The target is a CdiI immunity protein domain-containing protein from Micrococcales, and the sequence may cover just one domain. Its binding site combines helical surface with neighbouring loops, offering aromatic rings, small alanines and several acidic side chains. The binder is a nanobody of 116 residues.

Target sequence: MGERHGKSRPRREDPISYFGAAYFHQDYDLEASEPLGVVRNFAGSVNEETISSLRREIVRLLADAQDEDALAHRWINEADSYYDPRDDGISLRDWFESVVRVLDGRE

Starting nanobody: QVQLQESGGGLVQPGGSLRLSCAASGDVSRIKIMGWYRQSPGKQRELVATITSSGFTNHVYSVKGRFTISRENAKNAWYLQMNSLKPEDTGVYYCHATLRGKGSSWGQGTQVTVSS

A model of the two together, with the target as the first chain:
């Protein structure tokens, strides 16, 4: 996408991949007792631009994804997340919606 | 497959500085994100800063402006420069690598004590 000069940072890691790899790594439960606690730690520790970028990409993913398998591929296989919400009986769509609510300050 | 070793911890007075080093060996090309974590007694381990293989950095608010994560590609080494240290910064500092295609590795930790 080079149509705008809105990009002010390197074009390497997308926000969802960074989020999954950095915060939901193999030992993610060392930072919080539940997965949404990890999201709250993220939201409380990074700058507003990082939060906004992640939120925007999640909203785009939810709008574009055709089914749960596409969402799971993005979160588990592409982002390298160690947290599969389905093990908790939570759909990937519901998980991502919950992440957005936390990023919006609504829990 | 990736081994990490921290060094540079120690005892320092408030306001002082330390530079932590994290040396990586093994399959270092797989490292996707390097991070520094710290753990104070009785608390959960917390992320302090990250740097991606592309050089993108993030620092948590409590250390922003005081700590700087960096890397030296030629030596497979990562650093955490810690300035204006406070007693609240006391803890064991760990480097941690996340790997492409999953996997992670921790160092053994280095103690930082900020006390008068």
């Amino acid at each position: 996408m080079g149509e705008r000069h809105g990009k002010s940072r390197p074009r390497r890691e997308d926000p969802i991949s960074y989020f999954g790899a950095a915060y939901f790594h193999q030992d993610y439960d060392l930072e919080a007792s539940e997965p949404l606690g990890v999201v709250r730690n993220f939201a409380g520790s990074v700058n507003e631009e990082t939060i906004s970028s992640l939120r925007r990409e999640i909203v785009r993913l939810l709008a574009d994804a055709q089914d749960e398998d596409a969402l799971a591929h993005r979160w588990i296989n592409e982002a390298d997340s160690y947290y599969d919400p389905r093990d908790d009986g939570i759909s990937l769509r519901d998980w991502f919606e919950s992440v957005v609510r936390v990023l919006d300050g609504r829990e | 497959q990736v081994q990490l070793q921290e060094s540079g911890g120690g005892l320092v007075q408030p306001g002082g500085s330390l530079r932590l080093s994290c040396a990586a060996s093994g399959d270092v090309s797989r490292i996707k994100i390097m991070g520094w974590y710290r753990q104070s007694p009785g608390k959960q381990r917390e992320l302090v800063a990250t740097i991606t293989s592309s050089g993108f950095t993030n620092h948590v608010y409590s250390v922003k402006g005081r700590f700087t994560i960096s890397r030296e590609n030629a030596k497979n080494a990562w650093y955490l420069q810690m300035n204006s240290l406070k007693p609240e910064d006391t803890g064991v500092y760990y480097c941690h690598a996340t790997l492409r295609g999953k996997g992670s590795s921790w160092g053994q930790g280095t103690q930082v004590t900020v006390s008068s």

Numbering runs sequentially along each chain rather than following an antibody scheme. All structures and binding outcomes here come from computation, not experiment.

At the start, the nanobody's CDR1 meets target A21, A22 and D80, while CDR2 reaches E13 and Y18. CDR3 runs along target H25, Q26 and D80 to Y82, and the framework adds contacts of its own. Each mutant is built on the running best and compared with it.

The first mutant swaps G to D at position 103 in CDR3, and predicted affinity is about the same. The glycine's backbone hydrogen bond to target Y82 disappears, and the aspartate only grazes Q26. New hydrogen bonds from binder T98 and K102 to the target backbone may compensate. The starting design remains the running best.

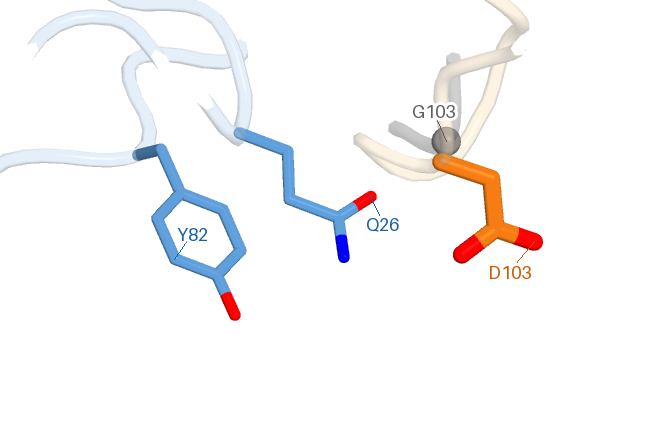
G to D at position 103 near target Q26 and Y82, with the old side chain gray, the new one orange and target residues blue. Here and below, any dashes link polar atoms that lie close in one sampled model; the text goes by what most predictions agree on, which may be fewer bonds.

With K to F at position 102, also in CDR3, predicted affinity is lower. The lysine lies against target I76, D80 and Y82 and hydrogen bonds to the S81 backbone. The phenylalanine mutant cannot be placed reliably, so perhaps a rigid, uncharged ring is a poor substitute for a flexible amine there.

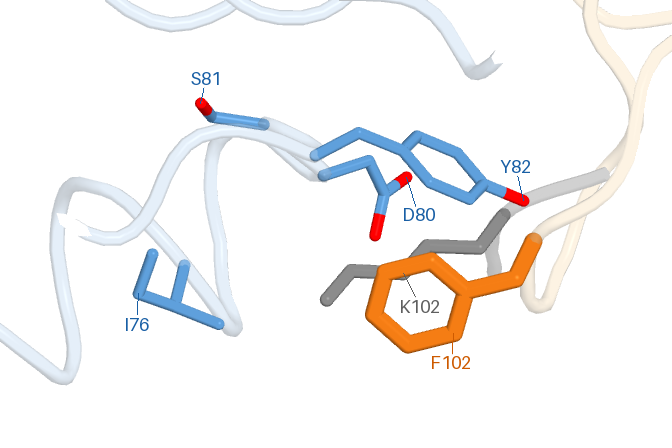
K to F at position 102, with target I76, D80, S81 and Y82.

Swapping S to D at position 54 in CDR2 leaves predicted affinity essentially unchanged. The aspartate rests against target R12, which the serine only brushes, and binder F56 reaches R11. Binder T52 loses touch with E13, however, so the gains may be cancelled out. The swap is not kept.

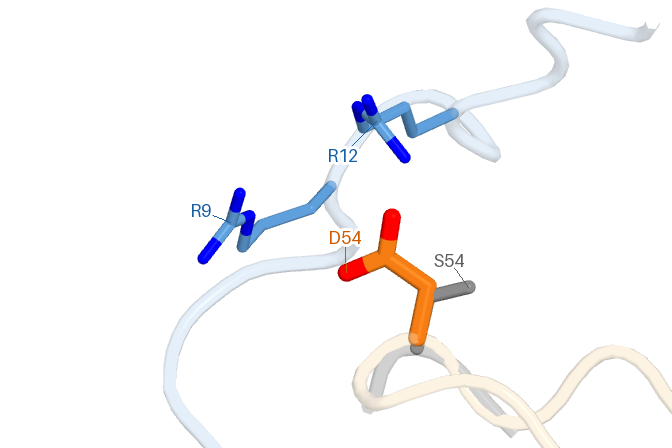
S to D at position 54, beside target R9 and R12.

For R to W at position 100 in CDR3, predicted affinity is higher. Both side chains make only glancing contact with target D80, so the contacts don't explain the gain. This mutant becomes the running best.

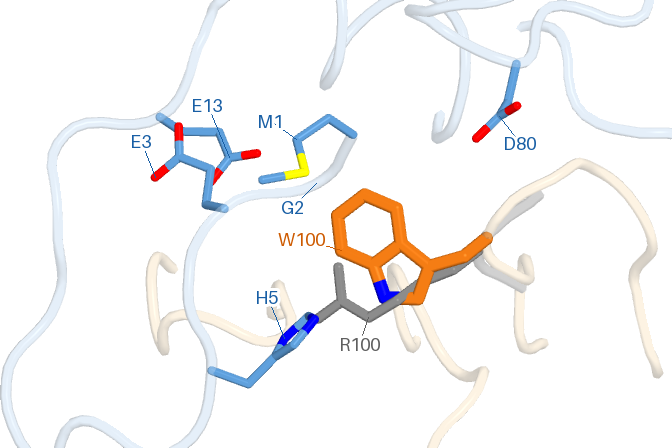
R to W at position 100, with target E13, D80 and residues near the N-terminus.

Next comes K to L at position 102, which gives lower predicted affinity. Leucine still touches target D80 and Y82 but misses I76. Binder G101 also loses its backbone hydrogen bond to D80, and binder I33 its contact with Y18. Lysine's reach or charge may help seat the whole loop.

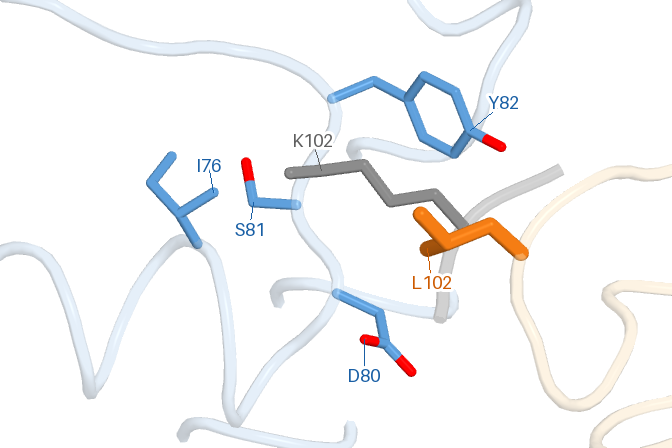
K to L at position 102, among target I76, D80, S81 and Y82.

Predicted affinity is far lower with T to H at position 52 in CDR2. The threonine sits against target E13, whereas the histidine mutant has no dependable binding geometry. One possibility is that the larger ring lacks room.

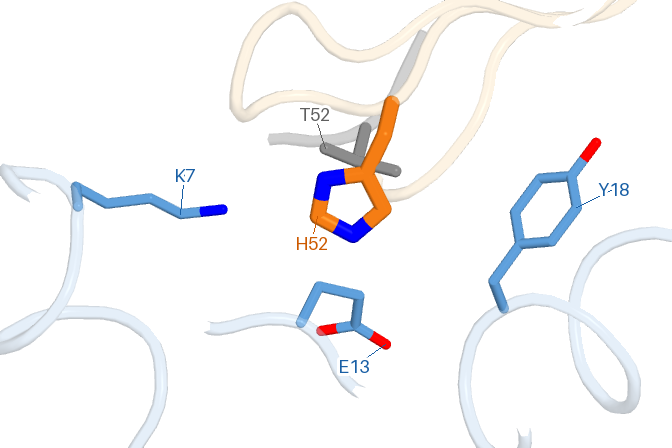
T to H at position 52, with target K7, E13 and Y18.

A double mutant combines K to Y at position 32 in CDR1 with H to Y at position 96 in CDR3, and its predicted affinity is lower. Beforehand, the lysine touches target A21 and forms a salt bridge with D80, and the histidine lies against target H25. Tyrosine cannot make that salt bridge, but with no trustworthy model of the complex, neither swap can be singled out.

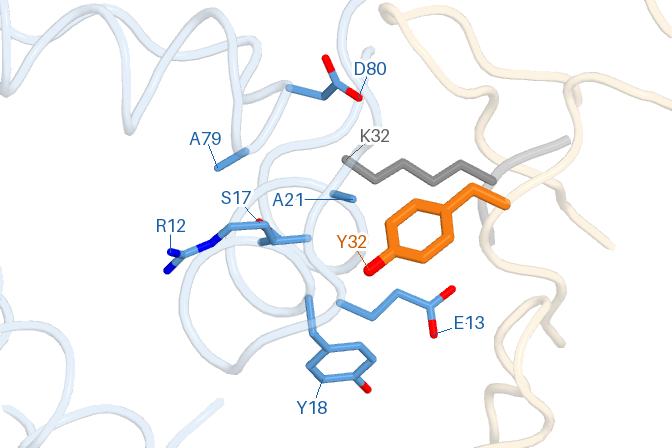
K to Y at position 32, with surrounding target residues including E13, A21 and D80.

K to M at position 102 results in lower predicted affinity. Methionine keeps only the contact with target Y82, and the G101 hydrogen bond and I33 contact vanish as they do with leucine. Since methionine is also long and flexible, the shared problem for all three replacements is plausibly the missing positive charge near target D80.

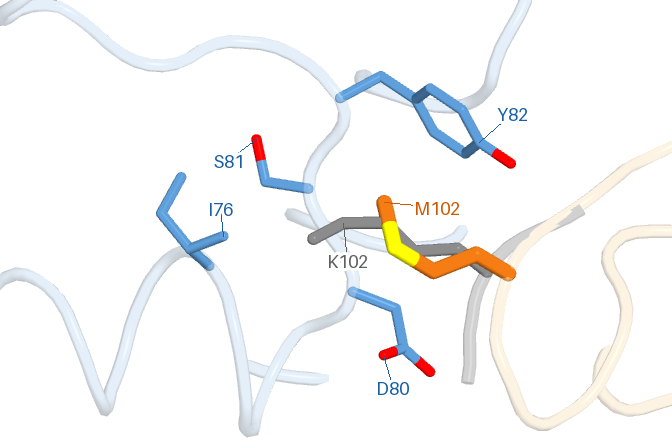
K to M at position 102, alongside target I76, D80, S81 and Y82.

Pairing I to L at position 33 in CDR1 with S to R at position 104 in CDR3 gives much lower predicted affinity. The isoleucine nestles against target Y18, A21 and A22, and the serine hydrogen bonds to Q26. The mutant's placement is uncertain, and either the altered branching or the bulky arginine could be responsible.

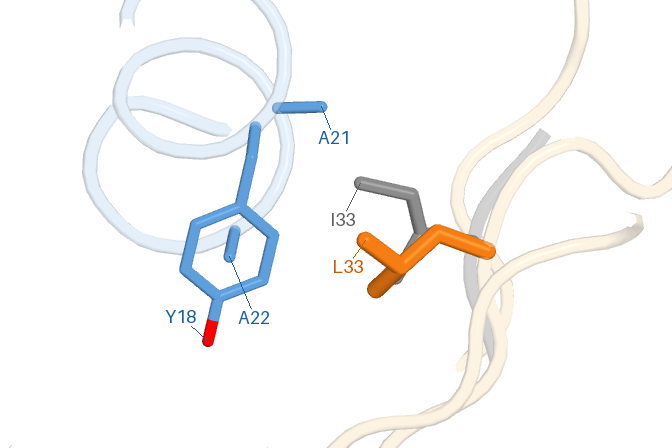
I to L at position 33, facing target Y18, A21 and A22.

With S to L at position 54, predicted affinity hardly moves. In the running best, the serine hydrogen bonds to target E13, while leucine finds no lasting partner. That bond appears dispensable, and the serine stays for now.

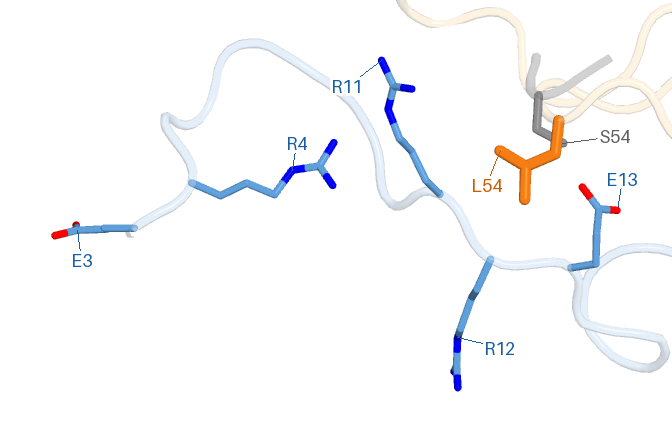
S to L at position 54, with target residues including R11, R12 and E13.

The mutant with S to N at position 104 has similar predicted affinity to the running best. A hydrogen bond to target Q26 gives way to one with D27, which looks like an even trade. It is not carried forward.

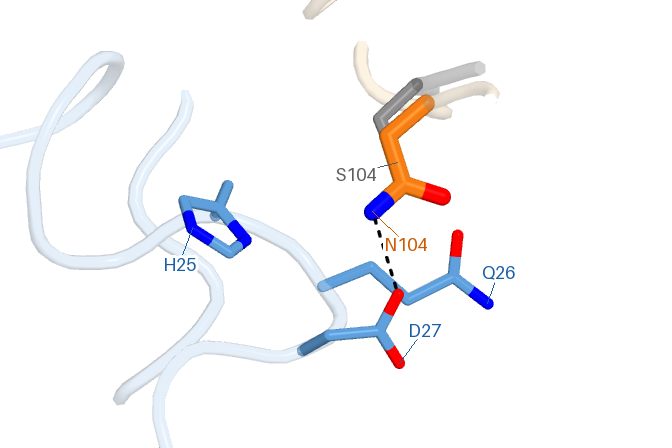
S to N at position 104, next to target H25, Q26 and D27.

Combine G to P at position 55 in CDR2 with G to N at position 103, and predicted affinity is far lower. Binder G55 has no regular target contact, G103 bonds through its backbone to target Y82, and the mutant yields no reliable complex. Because aspartate is tolerated at 103, proline's backbone restriction is a reasonable suspect, though it is not tested alone.

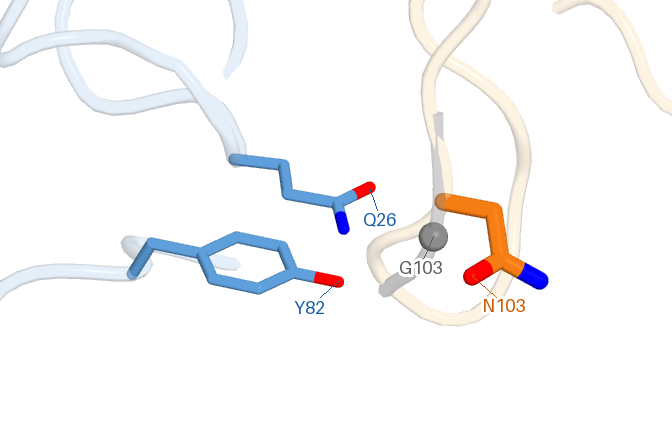
G to N at position 103, near target Q26 and Y82.

Predicted affinity is higher for K to R at position 32. Arginine preserves the contact with target A21 and the salt bridge to D80, then adds a salt bridge to E13, a contact with A79 and a hydrogen bond to the E78 backbone. Its broad guanidinium group can serve several partners at once, which likely suits this acidic patch. This is the new running best.

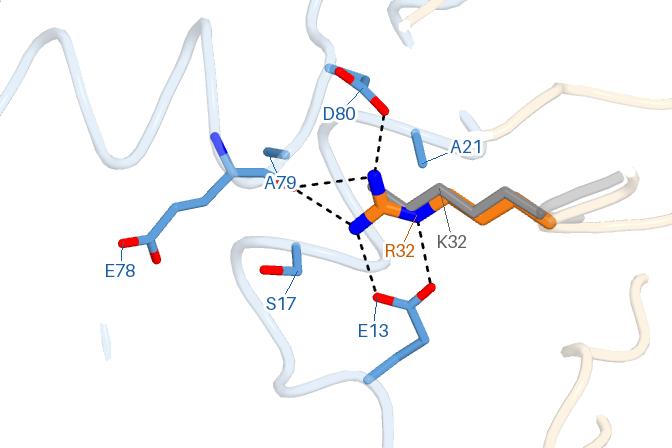
K to R at position 32, with target E13, S17, A21, E78, A79 and D80.

A triple mutant carries V to I at position 28 in CDR1, S to D at position 54 and T to V at position 98 in CDR3, and predicted affinity is higher. Position 28 has no persistent target contact either way. D54 goes beyond the serine's light touch on target R12, lying along P10, R11 and R12 and hydrogen bonding to the backbone of R12 and E13. At 98, contact shifts from target H25 to A21, a sensible nonpolar partner for valine, while binder K102 loses a hydrogen bond to the I76 backbone.

An acid beside arginines makes chemical sense, but D54 alone made no difference earlier, so the credit belongs to the set. All three swaps join the running best.

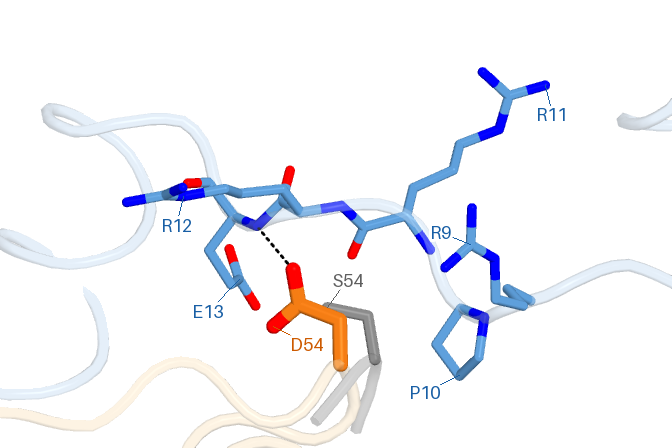
S to D at position 54, along target R9, P10, R11, R12 and E13.

Another mutant has D to W at position 54, N to T at position 58 in CDR2 and G to H at position 103, and its predicted affinity is much lower. Tryptophan trades the aspartate's hold on the target's arginine-rich loop for a contact with E13. T58 hydrogen bonds to target Y18, which the asparagine leans on, and reaches V46. Histidine gives up the bond to Y82 and just skims Q26. Binder T52 and V98 also lose contacts, although K102 regains its bond to I76. The damage seems spread out and can't be assigned to one swap.

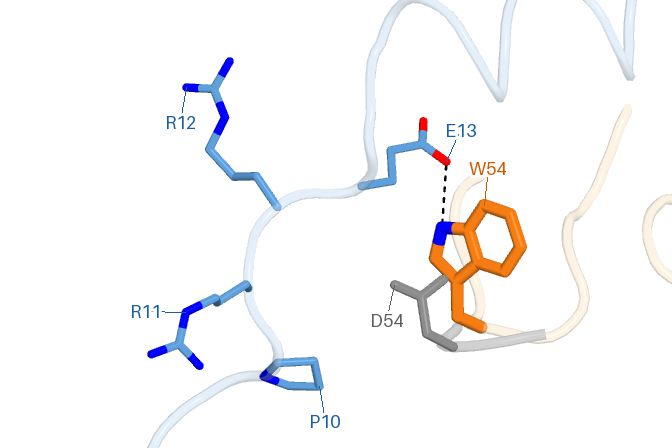
D to W at position 54, with target P10, R11, R12 and E13.

With F to M at position 56 in CDR2 plus S to N at position 104, predicted affinity is higher. The phenylalanine touches target R12, whereas methionine settles against Y18, and methionine often pairs well with aromatic rings. N104 replaces a backbone hydrogen bond to target Q26 with a bond to D27. Its earlier neutral result points toward methionine, but the background has changed since then. Both swaps enter the running best.

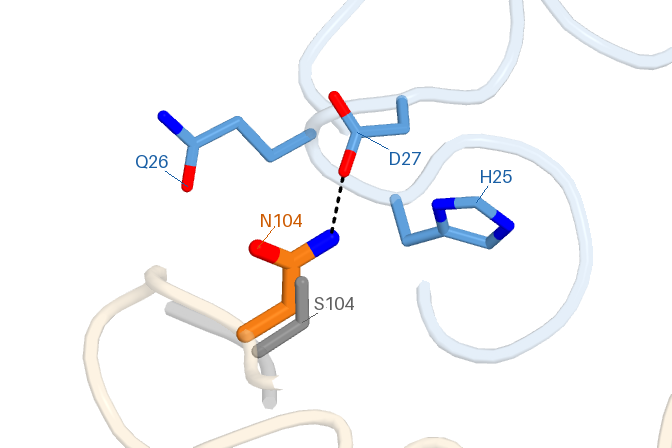
S to N at position 104, shown with target H25, Q26 and D27.

Swapping R to W at position 32 leaves predicted affinity far lower. Tryptophan touches target A21 and D80, but the salt bridges to E13 and D80 and the bond to the E78 backbone are gone. Binder T52 and D54 also slip away from target E13 and R11, respectively. Taken with the lysine and tyrosine results, this suggests that charge matters more than bulk here.

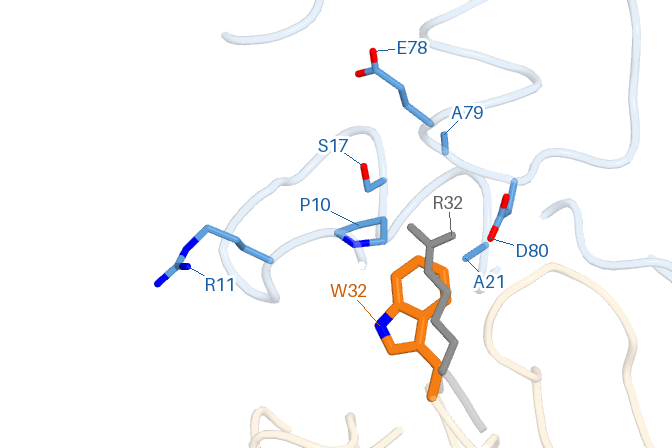
R to W at position 32, with target residues including A21, E78, A79 and D80.

The best design overall is the mutant that introduces M56 and N104, and it also carries I28, R32, D54, V98 and W100. Its predicted affinity is far higher than the starting design's, and its interface is modelled with confidence.

Final nanobody: QVQLQESGGGLVQPGGSLRLSCAASGDISRIRIMGWYRQSPGKQRELVATITSDGMTNHVYSVKGRFTISRENAKNAWYLQMNSLKPEDTGVYYCHAVLWGKGNSWGQGTQVTVSS

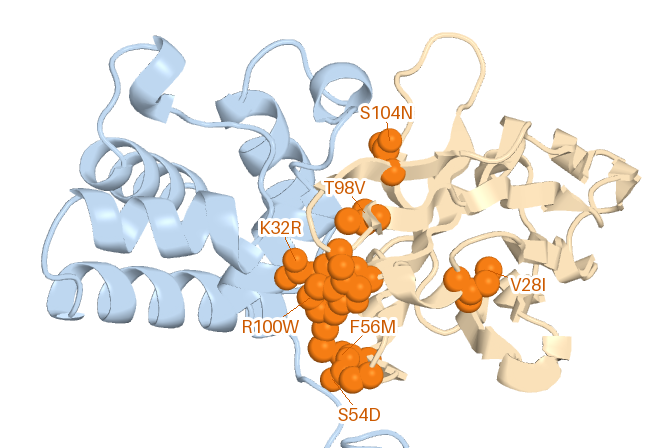
The final complex, with the target pale blue, the binder pale orange and side chains that differ from the start as orange spheres.

For this target, the predictions favor positive charge around D80: arginine at binder position 32, where it also reaches target E13, and lysine at 102 beside target Y82. They favor W100 too, for unclear reasons. Nonpolar I33, V98 and M56 cover target A21, A22 and Y18, while D54 meets R11 and R12 and N104 bonds to D27, though these are supported only in combinations. The binder's framework residues Y37, L47, V60, Y61 and W106 complete the modelled interface but are never varied.

The predictions argue against aromatic residues at 32, hydrophobic replacements at 102 and histidine in place of the compact T52. Proline at 55, tryptophan at 54, leucine at 33 and arginine at 104 also deserve caution, though each appears only alongside other swaps.